User: The target is a bacterial DUF6881 domain-containing protein: MNYILVEWIHDLPDEPSLLLSELDQQQNEVRKIEVFPNGKVGYASSGFEVGGTRLSIEPIPDLNEIASDPQFKPRYISKEEFEKFWNENVIR

The starting nanobody is: QLQLVESGGGLVQAGGSLRLSCTASGSSYSMGWFRQGPGKEREFVAVIYLKTGSTYYVDSVKGRFTISRDNAKNTLYLQMNSLKSEDTAVYYCAAKKYLLSQTGYWGKGTRVTVSS

Modelled complex:
Amino acid sequence: MNYILVEWIHDLPDEPSLLLSELDQQQNEVRKIEVFPNGKVGYASSGFEVGGTRLSIEPIPDLNEIASDPQFKPRYISKEEFEKFWNENVIR
Amino acid sequence: QLQLVESGGGLVQAGGSLRLSCTASGSSYSMGWFRQGPGKEREFVAVIYLKTGSTYYVDSVKGRFTISRDNAKNTLYLQMNSLKSEDTAVYYCAAKKYLLSQTGYWGKGTRVTVSS
Repeated sequence: MNYILVEWIHDLPDEPSLLLSELDQQQNEVRKIEVFPNGKVGYASSGFEVGGTRLSIEPIPDLNEIASDPQFKPRYISKEEFEKFWNENVIR
Repeated sequence: QLQLVESGGGLVQAGGSLRLSCTASGSSYSMGWFRQGPGKEREFVAVIYLKTGSTYYVDSVKGRFTISRDNAKNTLYLQMNSLKSEDTAVYYCAAKKYLLSQTGYWGKGTRVTVSS
């Protein structure tokens, strides 16, 4: 599994400003967290979708592809860092 | 509003070729093809990222299918060679306005039937 965090710099009220993804070896999303400009959080896994957030149905592109648009600032994060965000925001 | 119109589907014999087209009414960050076979869920086939020209394919079509774009015509193509019966599906064109947006646009689909 790889874990990524993407800052998305924009003025769109209905798009996330922060995206976190847990990715399998084929770059498919397994879990996702989105933080929106108003502070609301969406999240998804194979079993549920909350806050209007859905898993991507296509592979997530490489970080170089994401970074080719300066609106996006991607980086790899640790599993521990992802789990902290997940556990703080996901209610099951 | 982004509208996508597919064409080029039809009946083809196994081992044959077919080219699908998708014309978009506006600009997008990426365009791609998905397919849904009988009794199956919709699956990813191929995508092209319009800024970089990078392409990605599902493993089952690598070496047989080629995605490409004519920027002047705002048209996406899928060249399908060495077709197999398992390629039988409704093929959908899809596009995203922003690279990581969940909001996507879909065409109505074009049917491809590969006879053995």

The structures and outcomes discussed here are model predictions, plausible but untested by experiment.

Do T52Q and T103S, numbered sequentially along the nanobody, cost us any binding?

Expert: No, predicted binding improves. In CDR2, Q52 hydrogen-bonds to target E65 through its backbone and also reaches S68, which T52 did not. Binder Y49 and K51 gain hydrogen bonds, while position 103 still just grazes target E15. Neither edit is tested alone, and both enter the running best.

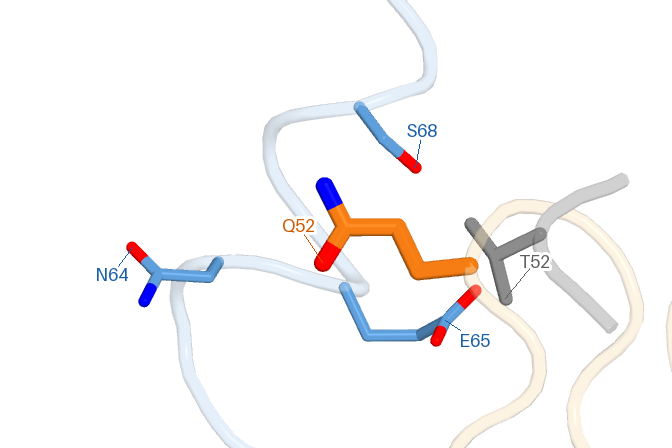
T52Q is shown with the old side chain gray, the new one orange, and target N64, E65 and S68 blue. Here and below, any dashes link polar atoms that lie close in one sampled model; some don't hold up in repeat predictions, and the text doesn't count them.

User: Do Y98G and L99D make the binder stick better?

Expert: No, predicted binding is far worse, with no reliable placement on the target. In CDR3, Y98 rested against target W8 and L12, and L99 against I66 and F72. Removing a ring and bringing charge to these hydrophobic surfaces probably undermines the fit.

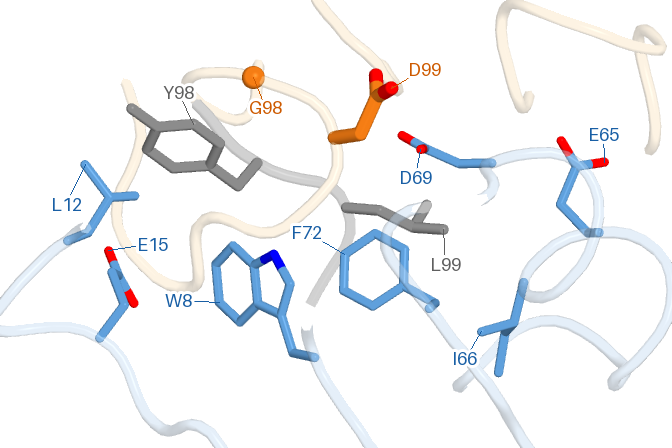
Y98G and L99D are overlaid on the earlier pose beside target W8, L12, I66 and F72.

User: What affinity change is expected for K51E with Y56H?

Expert: A large predicted decrease. E51 loses K51's backbone hydrogen bond to target E65, and H56 gives up Y56's contacts with target P59, P61 and D62. Repulsion between E51 and this acidic region may contribute.

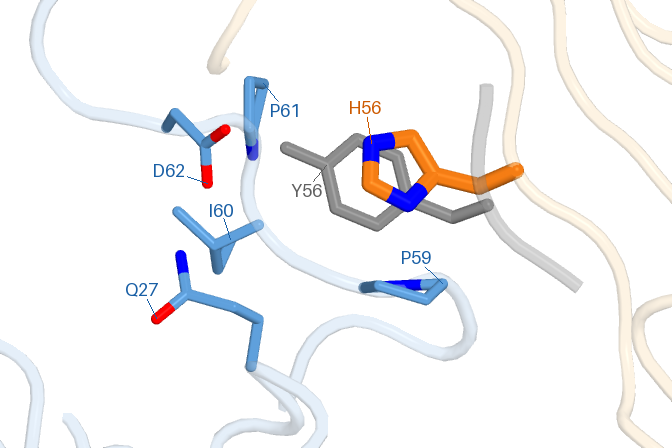
Y56H is shown with target P59, P61 and D62.

User: Is the Y49W, Y56D mutant predicted to improve on the running best?

Expert: No, it is a large step backward. Y49 hydrogen-bonded to target E58 and P59, whereas W49 only brushes P59 and P61. D56 keeps target P59 but loses P61 and D62. Either edit, or their pairing, could be responsible.

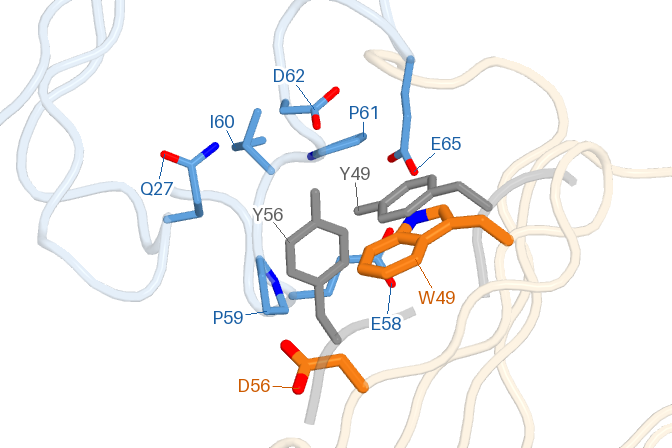
Y49W and Y56D are shown with target E58, P59, P61 and D62.

User: Do Y98G and Q102P compromise binding?

Expert: Yes, severely in the model, which finds no dependable pose. Glycine removes the ring lying against target W8 and L12. Proline lacks both the side-chain amide and the backbone NH of Q102, which hydrogen-bonded to target G52 and R54.

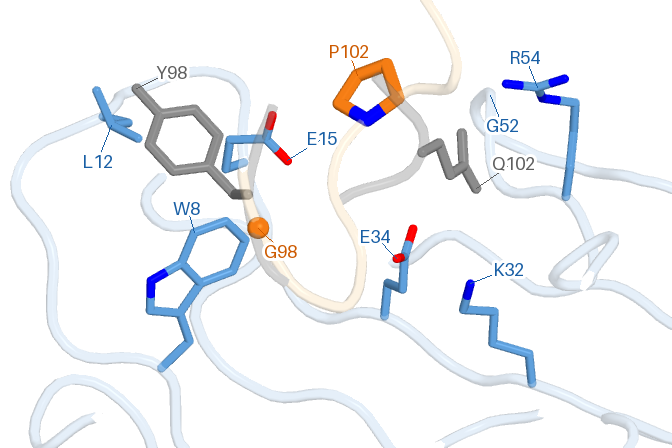
Y98G and Q102P are overlaid on the earlier pose near target W8, L12, G52 and R54.

User: Is the Y49F, Y98F mutant a poorer binder than the running best?

Expert: Yes, it is predicted to be poorer. Both rings keep their packing, but F49 lacks the hydroxyl for bonding to target E58 and P59. Losing those bonds without gaining new packing may explain the decline.

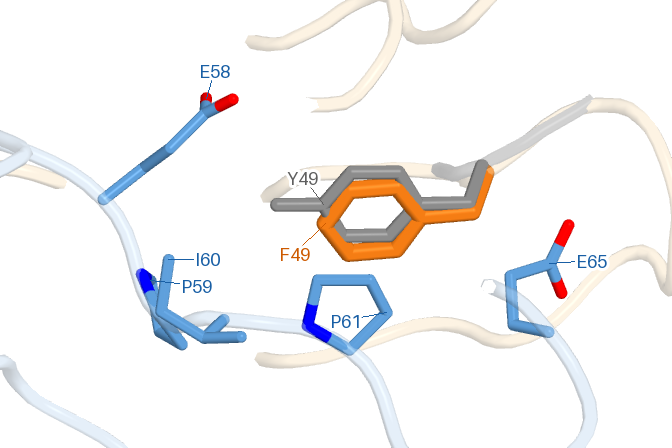
Y49F is shown with target E58, P59, P61 and E65.

User: Do Q52T and Q102P cost us anything?

Expert: Yes, much predicted binding is lost, and the pose is uncertain. The mutant removes the glutamines that met target E65 and S68 in one place and G52 through R54 in another.

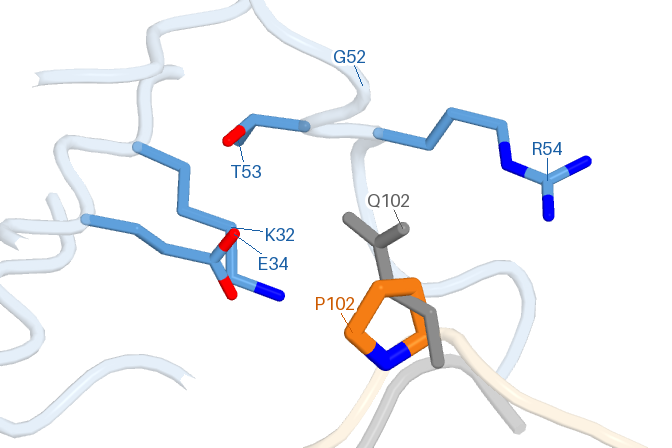
Q102P is shown with target G52, T53 and R54.

User: Do Y29S and Y49W make the binder stick better?

Expert: Yes, predicted binding improves, and both edits join the running best. S29, in CDR1, drops Y29's faint contacts with target D69 and Q71. W49 trades tyrosine's hydrogen bonds for contact with target I60 while keeping P61 and E65, so broader packing may compensate. Y49W fared badly alongside Y56D, which suggests that the accompanying edit matters.

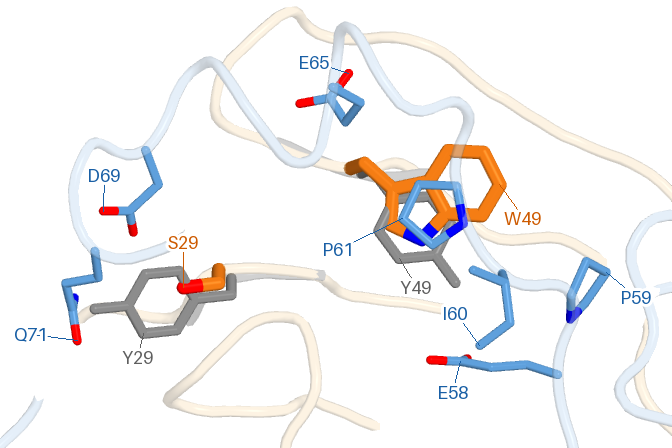
Y49W and Y29S are shown with target I60, P61, E65, D69 and Q71.

User: What affinity change is expected for Q52N with L100I?

Expert: A large predicted decrease. I100 keeps leucine's hydrophobic partners and adds target L19. The shorter N52 still bonds to target E65 but loses S68, and binder W49 slips off target I60. Disturbance around CDR2 may outweigh the gains.

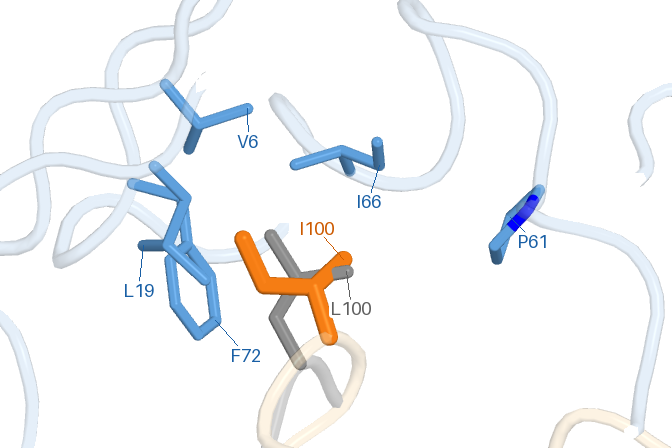
L100I is shown with target V6, L19, I66 and F72.

User: Is the Q52S, S101L mutant predicted to be an improvement?

Expert: No, it falls far behind. S52 bonds to target E65 but lacks glutamine's packing, while L101 exchanges serine's hydrogen bond to target E15 for packing against W8 and E15. Binder W49 again loses target I60.

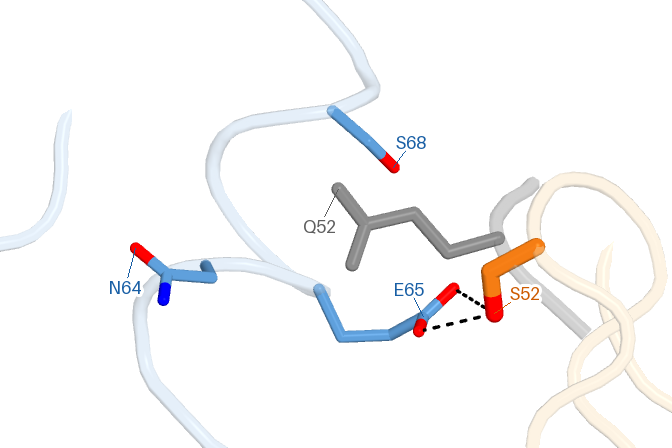
Q52S is shown with target N64, E65 and S68.

User: Do W49Q and L100Q compromise binding?

Expert: Yes, predicted binding suffers greatly, and no trustworthy pose emerges. W49 covered target I60, P61 and E65, and L100 nestled against V6, I66 and F72. Polar glutamines probably suit these largely greasy surfaces poorly.

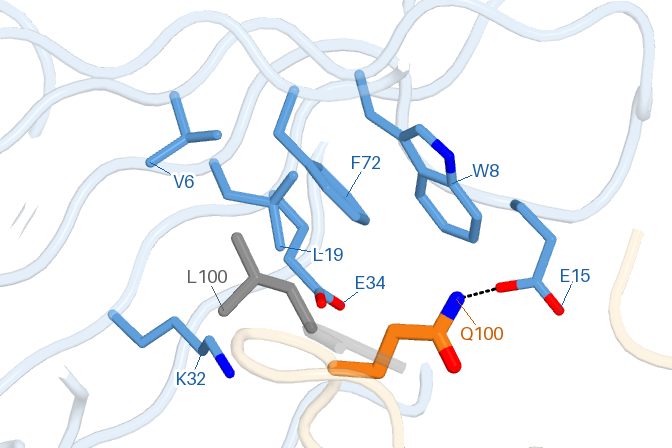
L100Q is shown with target V6, L19 and F72.

User: Is the L50N, Y98H mutant a poorer binder?

Expert: Yes, it is modelled as poorer. Position 50 still skims target E65, and H98 meets target W8 and L12 as tyrosine did. The contacts do not explain the decline.

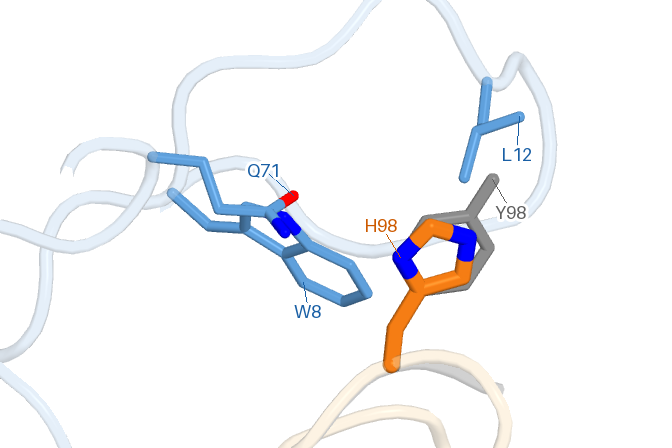
Y98H is shown with target W8, L12 and Q71.

User: Do Q52T and Q102P cost us binding on the current running best?

Expert: Yes, the predicted loss is again large. P102 merely leans on target E34, giving up glutamine's hydrogen bonds to E34, G52 and R54. T52 keeps target E65 but loses S68, and binder W49 parts from target I60.

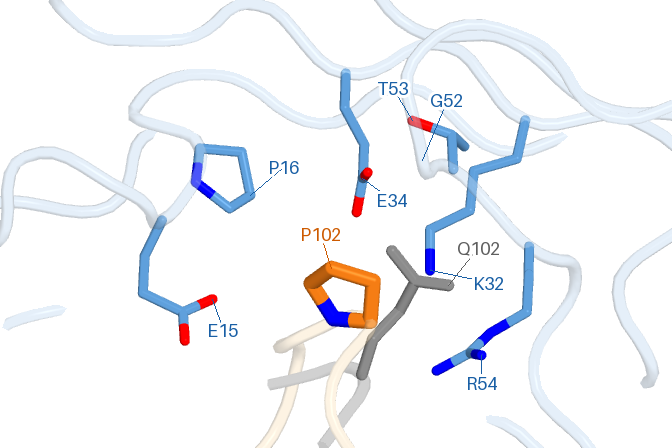
Q102P is shown with target E34, G52, T53 and R54.

User: Do Q52R and Y98D make the binder stick better?

Expert: No, predicted binding is worse. R52 adds contact with target N64, but binder positions 51 and 52 lose their backbone bonds to E65. D98 keeps target W8 and bonds to Q71, yet loses the L12 contact that the ring provided.

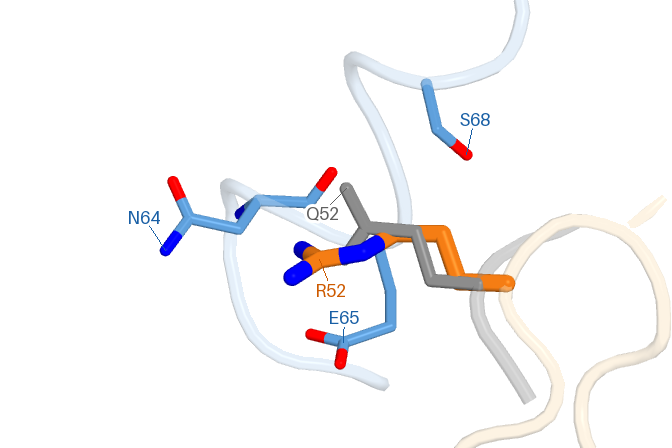
Q52R is shown with target N64, E65 and S68.

User: What affinity change is expected for K51N with Q102W?

Expert: A large predicted decrease, with no convincing pose. K51 met target E65 and S68, and Q102 bonded to target E34, G52 and R54. Bulky tryptophan probably cannot reproduce that polar network, though K51N may share the blame.

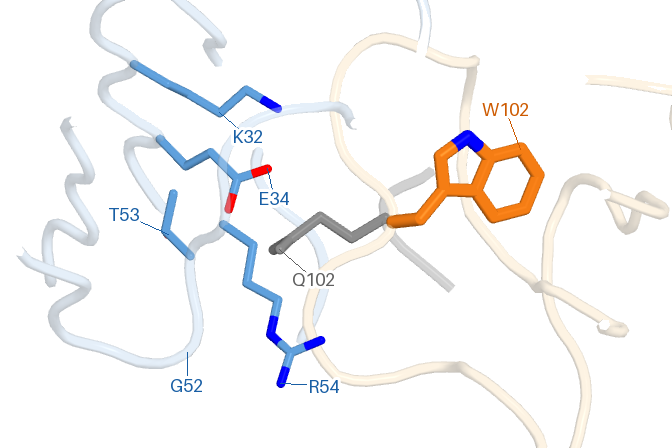
Q102W is shown with target E34, G52 and R54.

User: Is the Y56N, Q102Y mutant predicted to be an improvement?

Expert: No, it is far worse, and its placement is unresolved. N56 removes the ring that lay against target Q26 and P59. Y102 can hydrogen-bond, but probably lacks the geometry of glutamine's amide for target E34, G52 and R54.

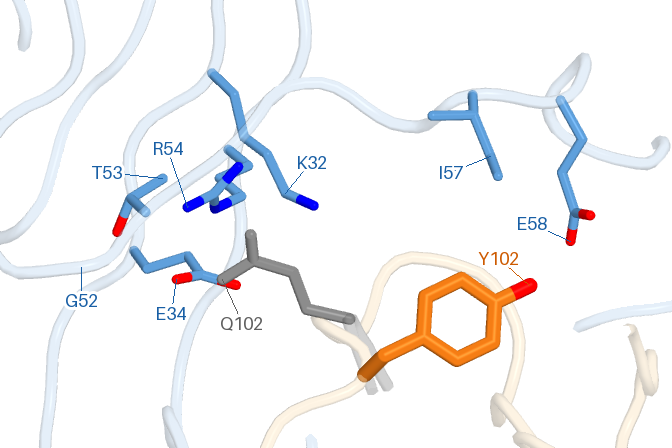
Q102Y is shown with target E34, G52, R54 and I57.

User: Which design is best overall, and what does this target want?

Expert: The best carries Y29S, Y49W, T52Q and T103S. It is predicted to bind far better than the start, with moderate confidence in its interface.

Its sequence is: QLQLVESGGGLVQAGGSLRLSCTASGSSSSMGWFRQGPGKEREFVAVIWLKQGSTYYVDSVKGRFTISRDNAKNTLYLQMNSLKSEDTAVYYCAAKKYLLSQSGYWGKGTRVTVSS

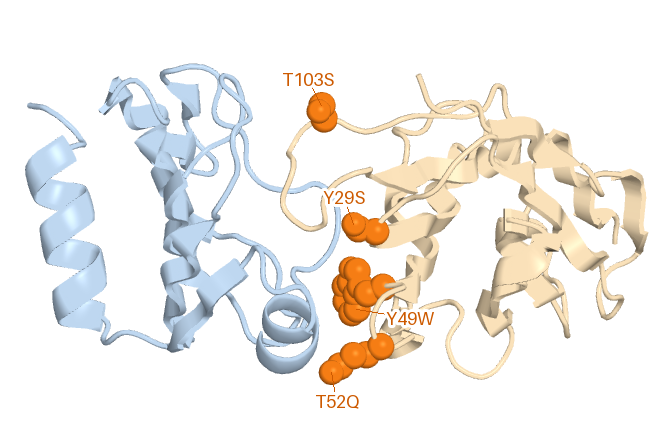
The final complex shows the target in pale blue and the binder in pale orange, with side chains that differ from the start as orange spheres.

The predictions favor a hydrophobic CDR3 tip: Y98 against target W8 and L12, and L99 and L100 against the patch around target I66 and F72. Polar residues flank it, with K96 forming a salt bridge to target E58, S101 bonding to E15, and Q102 to E34 and the backbone of G52 and R54.

They also favor aromatic W49 and Y56 along target P59 to P61, with K51, Q52 and S54 bonding to the target's helical E65. Binder F34, F44 and W106, never edited, cover target I57 to P59.

Mutants fare worse when they put polar side chains at 99 or 100, or replace K51, Q52, Y56, Y98 or Q102. Those are the edits to avoid, although each came with a partner, so preferences at single positions remain inferences.